Stepwise redesign of a nanobody against a DUF6881 domain protein

The target is a DUF6881 domain-containing protein from Pseudomonadota, and the chain used here may be only one domain of it. The binder is a nanobody, a single antibody domain that makes contact mainly through its three CDR loops. Residues in both proteins are numbered sequentially along the chains shown, not by an antibody scheme.

Target sequence: MNFIRVNWKHDLPSEPTTIYSEVDDSGWELRKVEVFANGAMGYASKLKSAGGTGLSKEPLPSLNEIAIDPQFDPVVISPDDFERIWKTAAS
Starting nanobody sequence: QVQLVETGGGLVQPGGSLRLSCAASGFTFSKEVFGWARQVPGKGLEWVSYIGTNGRTLYQDSVKGRFTISRDNAKSTVYLQMNSLKPEDTAVYYCATGKFNPRTGEYEYSWGQGTQVTVSS

The site on the target combined greasy surface with acid. A helix supplied N64, E65, I66, A67 and I68, and ran into a loop with D69 and P70. Strands contributed W8, I19, K32, E34, F36 and F72, while nearby loops added E15, P16, E29, S56, E58, P59, L60 and P61. In the starting nanobody, CDR1 and CDR2 covered the helix, with V33, Y50, R56 and L58 all against I68. CDR3 reached across the strands and loops: F100 and P102 lay on hydrophobic residues, and R103 paired with the acids E15 and E34.

Everything said here about structure and binding is a model's computed prediction, plausible but not tested in the laboratory.

1. The first mutant carried G52->M in CDR2. The binder's G52 had no side chain to offer and only grazed target I68. With this swap, the binder was predicted to bind the target less readily, so the starting design remained the parent. The model could not place M52 reliably. A likely reason is size: a long, flexible side chain had to fit where there had been none.

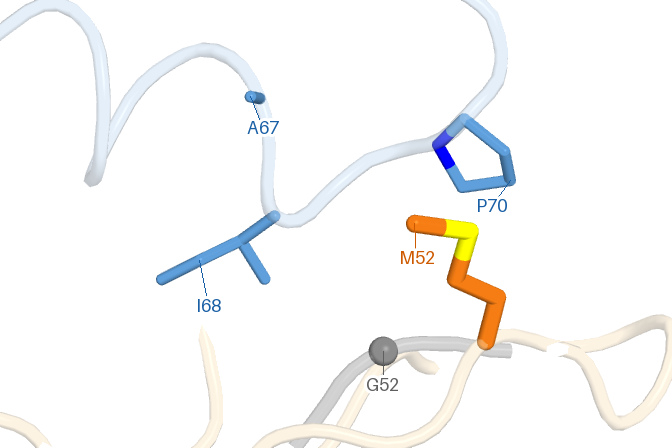
G52->M in close-up, with the old side chain in gray, the new one in orange, and target residues A67, I68 and P70 in blue. Throughout, dashed lines are the polar contacts of just the one model drawn; the discussion ignores those that don't recur across predictions.

2. The next mutant combined T53->M in CDR2 with R103->Q in CDR3. T53 made slight contact with target P70. R103 did much more: it lay against W8 and P16, formed salt bridges with E15 and E34, and made a backbone hydrogen bond to K32. Judged against the parent, the pair was predicted to confer greatly diminished binding, and it was dropped. Neither new side chain was placed with confidence. Glutamine is uncharged and cannot form those salt bridges, which probably contributed, though the pair does not show how much each swap cost.

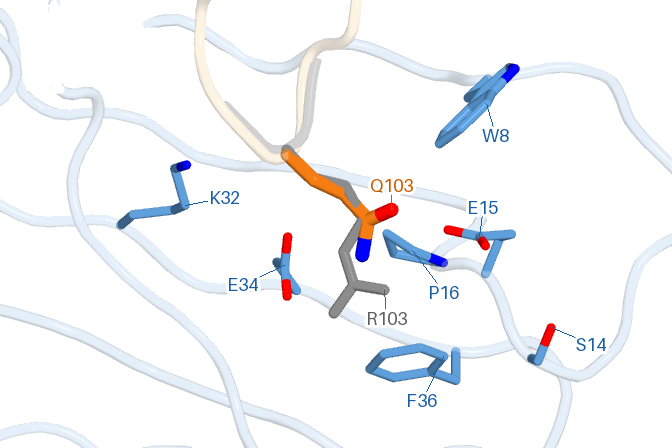
Close-up of R103->Q, with target residues W8, S14, E15, P16, K32, E34 and F36.

3. Here the swap was G105->N in CDR3. G105 brushed against target S56, P59, L60 and P61 without a side chain to hold them. With asparagine swapped in, the binder ended up a stronger one by prediction, and N105 was carried forward in the new parent. N105 hydrogen-bonded to E29 and to the backbone of E58, and it covered S56, E58, P59, L60 and P61. The gain probably came from a small polar side chain finding polar partners where glycine had none.

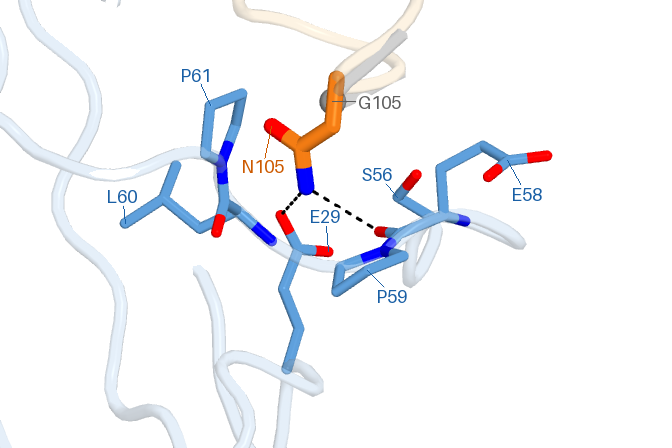
Close-up of G105->N, with target residues E29, S56, E58, P59, L60 and P61.

4. Y107->N, also in CDR3, came next. In the parent, Y107 made light contact with target P61, E65 and I66. The predicted outcome for engagement of the target was a loss, and Y107 was kept. N107 retained only a faint touch on P61. Asparagine is smaller than tyrosine and lacks its aromatic ring, so it probably covered too little of this partly hydrophobic spot.

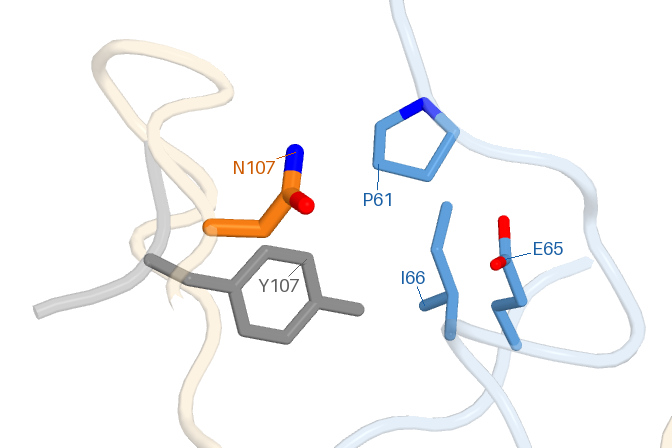
Close-up of Y107->N, with target residues P61, E65 and I66.

5. This mutant paired F100->Y with N105->H, both in CDR3. F100 sat on target P61, I66 and F72, while N105 held E29 and the backbone of E58. As for how the double mutant fared, the model had it binding the target worse, and the parent stood. Y100 kept all three of F100's contacts. H105 hydrogen-bonded to S21 and E29 but no longer touched E58, P59 or P61. That lost coverage may explain the result, although tyrosine's added hydroxyl in a greasy pocket could also have cost something.

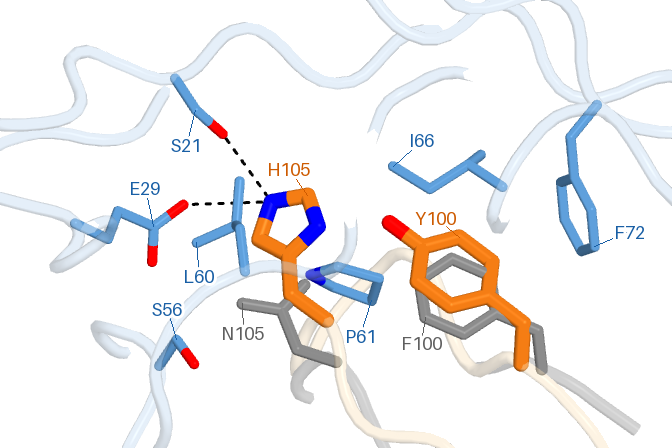
Close-up of F100->Y + N105->H, with target residues S21, E29, S56, L60, P61, I66 and F72.

6. T53->I was tried alone in CDR2, where T53 touched target I68 and P70 only lightly. With isoleucine in place, the binder was predicted to bind less readily, and T53 stayed. I53 did rest more fully on P70, but two neighbors in the binder lost ground: Y50 came away from E65, and R56 from I68. The bulkier side chain probably gained less at P70 than its neighbors gave up.

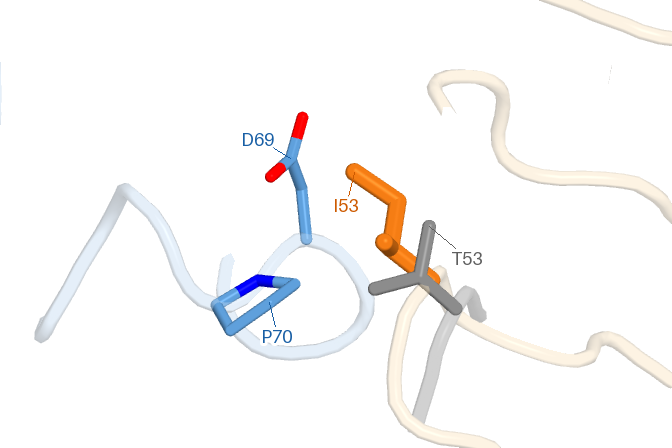
Close-up of T53->I, with target residues D69 and P70.

7. T104->S in CDR3 followed. T104 met the target through its own backbone, which hydrogen-bonded to S56. Judged against the parent, the swap was predicted to confer no real change in binding, and T104 was retained. S104 made the same backbone hydrogen bond. That fits a position where the backbone does the work and the two side chains are both small and polar.

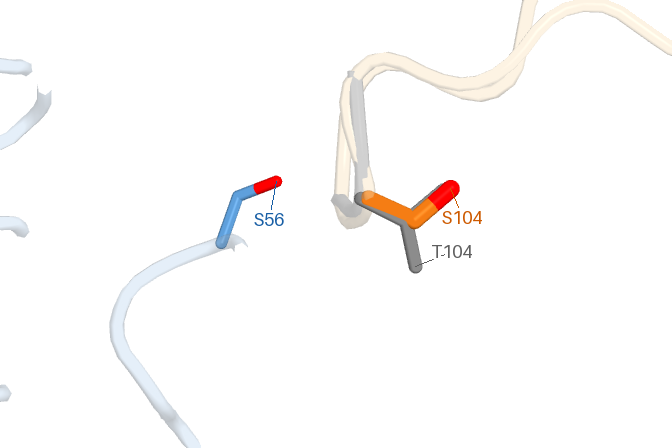
Close-up of T104->S, with target residue S56.

8. Next came P102->A in CDR3. P102 filled a hydrophobic patch formed by target W8, I19 and F72. Swapping in alanine left a weaker binder by prediction, and the proline was kept. A102 still met W8 and F72 but not I19, and the neighboring N105 lost its hydrogen bonds to E29 and the E58 backbone. Alanine is smaller and probably left the patch underfilled.

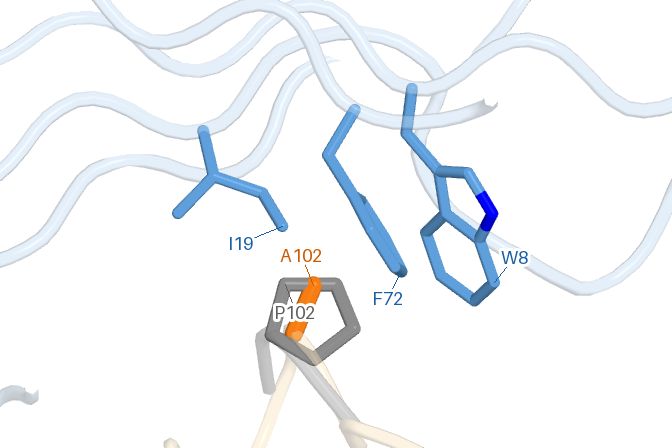
Close-up of P102->A, with target residues W8, I19 and F72.

9. This mutant joined R56->K in CDR2 to N105->H in CDR3. R56 hydrogen-bonded to the backbone of target A67 and lay on I68, and N105 made the contacts it had gained earlier. The predicted outcome for target engagement was essentially no change, so neither swap was adopted. K56 kept I68 but not the hydrogen bond. H105 covered E29, S56, E58, P59 and L60, and hydrogen-bonded to S56 and to the backbones of E58 and L60, while T104 lost its bond to S56. Gains and losses may have roughly cancelled.

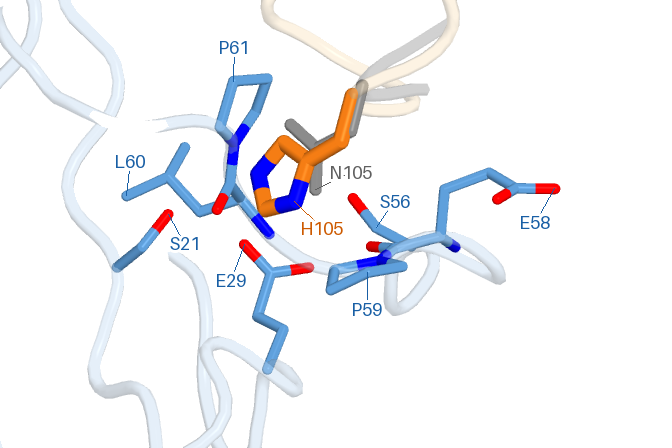
Close-up of N105->H, with target residues S21, E29, S56, E58, P59, L60 and P61.

10. Position 107 was revisited with Y107->R. The parent's tyrosine still made only light contact with target P61, E65 and I66. As the model saw it, this mutant bound the target about the same, and Y107 remained. R107 lay along E65 and formed a salt bridge with it. Arginine's positive charge suits that acid, and this probably made up for the missing aromatic ring, as the uncharged N107 could not.

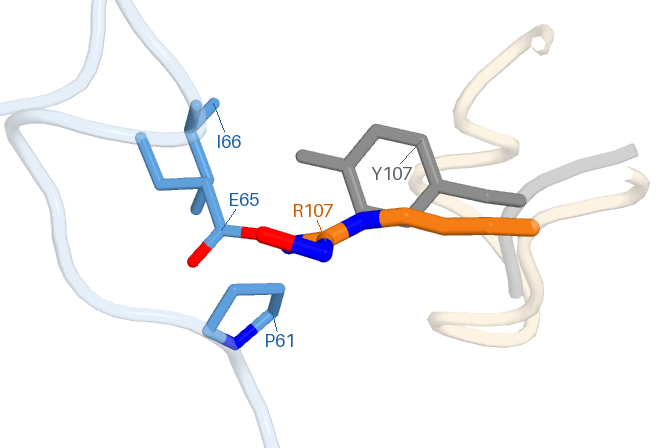
Close-up of Y107->R, with target residues P61, E65 and I66.

11. L58->M tested the CDR2 residue that lay on target N64 and E65. With methionine there, the binder was predicted to bind the target less readily, and L58 was kept. M58 held N64 and E65 and also reached I68, so its own contacts do not explain the drop. The likelier clue is nearby: Y50 lost its hold on E65, and R56 its hold on I68.

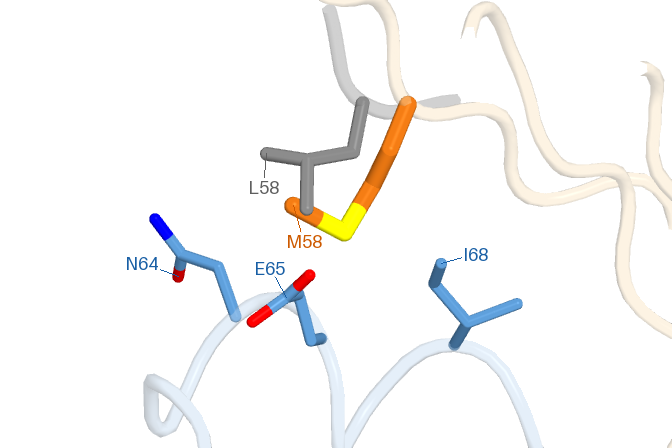
Close-up of L58->M, with target residues N64, E65 and I68.

12. R56->K returned, this time with G98->V in CDR3. R56 again bonded to the backbone of target A67 and lay on I68, while G98 had no steady contact with the target. Judged against the parent, the pair was predicted to confer greatly improved binding, and both swaps were carried forward. K56 only skimmed A67 and I68, and V98 still touched nothing on the target. R103 gained a backbone hydrogen bond to S56, which may have helped, but the contacts do not account for so large a gain. Any effect of V98 was presumably indirect, and the pair does not separate the two swaps.

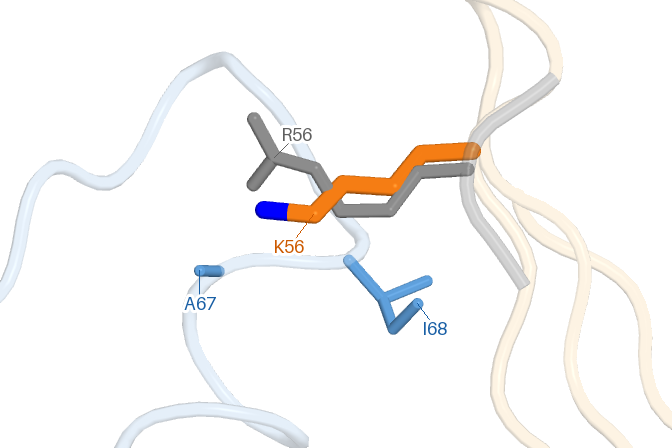
Close-up of R56->K, with target residues A67 and I68.

13. Two neighboring CDR2 residues were then changed together, K56->Y + T57->Y. K56 touched target A67 and I68 lightly, and T57 just reached I68. Swapping in both tyrosines gave a weaker binder by prediction, and the parent was unchanged. Both rings merely grazed I68, and R103 lost its backbone bond to S56. Two bulky aromatics probably fitted poorly where contact was so slight.

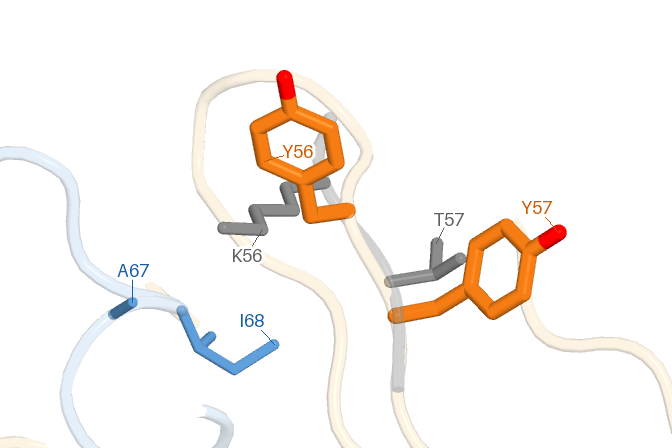
Close-up of K56->Y + T57->Y, with target residues A67 and I68.

14. L58->P tried a different side chain at position 58, where leucine now covered target N64, E65 and I68. The predicted outcome for engagement of the target was a large loss, and leucine stayed. P58 kept I68 but lost N64 and E65, and the R103 backbone bond to S56 vanished too. Proline is more compact and more rigid than leucine, and probably could not spread over the same surface.

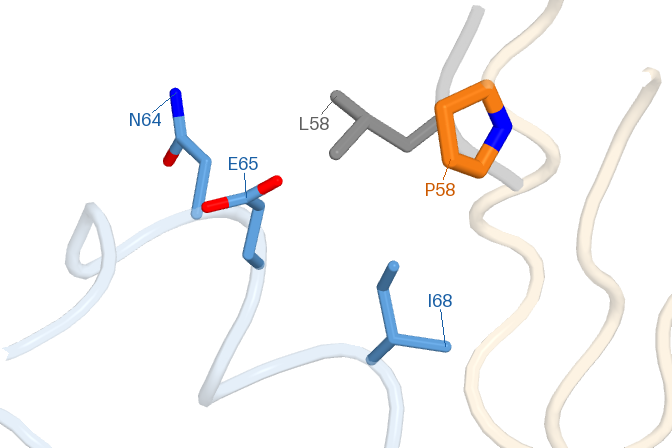
Close-up of L58->P, with target residues N64, E65 and I68.

15. This mutant held T57->W in CDR2 and R103->Y in CDR3. T57 barely met target I68, whereas R103 lay on W8 and P16, bridged E15 and E34, and bonded through its backbone to K32 and S56. The model had this one binding the target much worse, and it was set aside. Neither new residue was placed with confidence. Tyrosine has no positive charge to offer the two acids, a probable part of the loss, though W57 may share the blame.

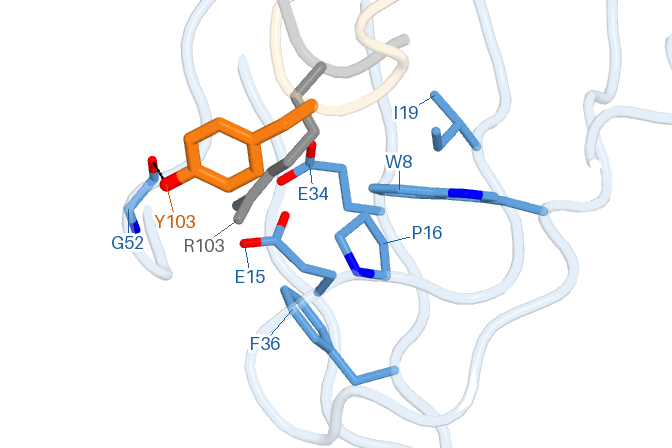
Close-up of R103->Y, with target residues W8, E15, P16, I19, E34, F36 and G52.

16. I51->F + N54->D altered CDR2 again. I51 touched target I68 slightly, and N54 rested on P70. With both swaps in place, the binder was predicted to bind the target far less readily, and the parent held. F51 and D54 kept those same contacts, and the only recorded loss was R103's backbone bond to S56. That seems too little to explain the size of the fall, and the two swaps cannot be told apart.

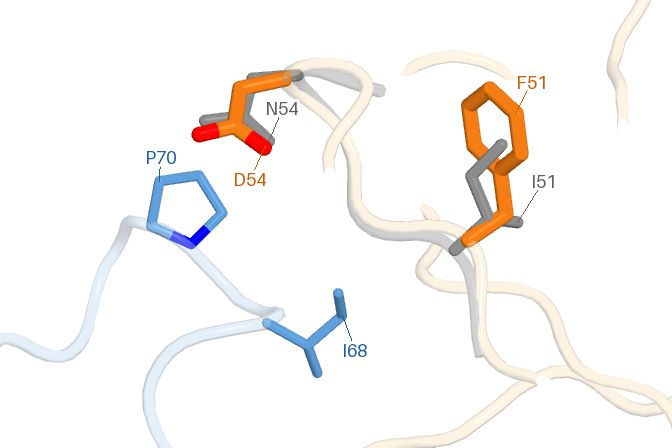
Close-up of I51->F + N54->D, with target residues I68 and P70.

17. T53->D in CDR2 was joined with T104->K in CDR3. T53 lay on target P70, and T104 made its backbone hydrogen bond to S56. Judged against the parent, the pair was predicted to confer diminished binding, and it was not kept. D53 still met P70 and K104 still made its backbone bond, but R103 lost its own bond to S56. A charged aspartate gains little from a nonpolar proline, which may be part of the reason.

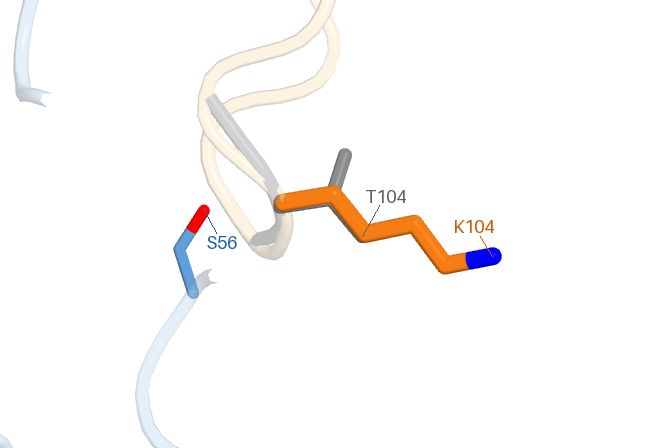
Close-up of T104->K, with target residue S56.

18. K56->F + F100->Y changed CDR2 and CDR3 together. K56 skimmed target A67 and I68, while F100 lay on P61, I66 and F72. Swapping in both gave a weaker binder by prediction, and the parent stood. F56 only brushed I68, Y100 kept all of F100's contacts, and R103 again lost its backbone bond to S56. A polar hydroxyl in a hydrophobic pocket may have cost something, but the pair leaves that open.

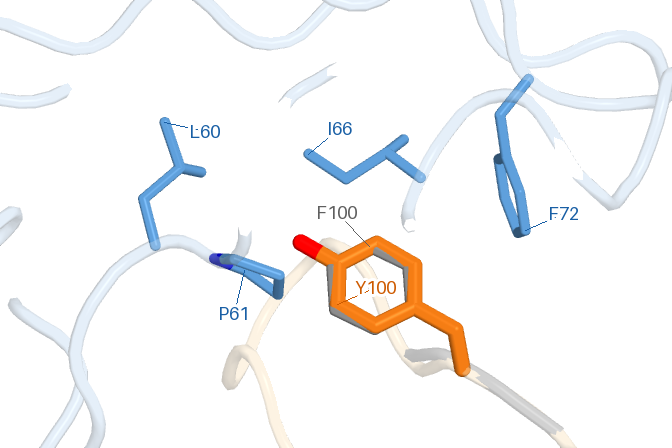
Close-up of F100->Y, with target residues L60, P61, I66 and F72.

The best design overall was therefore the starting nanobody with G105->N, R56->K and G98->V, predicted to bind far better than the start.

Final nanobody sequence: QVQLVETGGGLVQPGGSLRLSCAASGFTFSKEVFGWARQVPGKGLEWVSYIGTNGKTLYQDSVKGRFTISRDNAKSTVYLQMNSLKPEDTAVYYCATVKFNPRTNEYEYSWGQGTQVTVSS

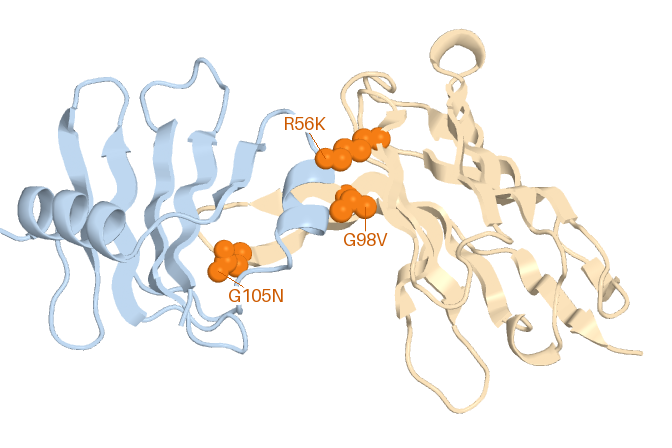
The whole final complex, with the target in pale blue, the binder in pale orange, and the side chains that differ from the start as orange spheres.

What this target wants, as far as the predictions go, is a CDR3 that meets both its grease and its acid. At position 103 they favor arginine, whose charge answers E15 and E34; glutamine and tyrosine both came with large losses, though each had a partner swap. Position 102 favors proline against W8, I19 and F72, and alanine alone was worse. Position 100 suits an aromatic side chain on P61, I66 and F72. Phenylalanine is the safer choice, since tyrosine appeared only in losing pairs, but it was never tested alone.

Position 105 rewards a small polar side chain that can reach E29 and the E58 backbone. Asparagine clearly beat glycine, while histidine gave mixed results in pairs. Position 104 works through its backbone, and serine served as well as threonine. Position 107 accepts tyrosine, or arginine to pair with E65, but not asparagine.

On the helix side, the predictions favor leucine at 58, where methionine and proline both lost, and glycine at 52, where methionine did. Threonine at 53 is best left alone: isoleucine lost by itself, and methionine and aspartate lost in pairs. Bulky aromatics at 56 and 57 are best avoided, although they too were tried only in combination. Lysine at 56 and valine at 98 belong together for now, because their large predicted gain was never divided between them.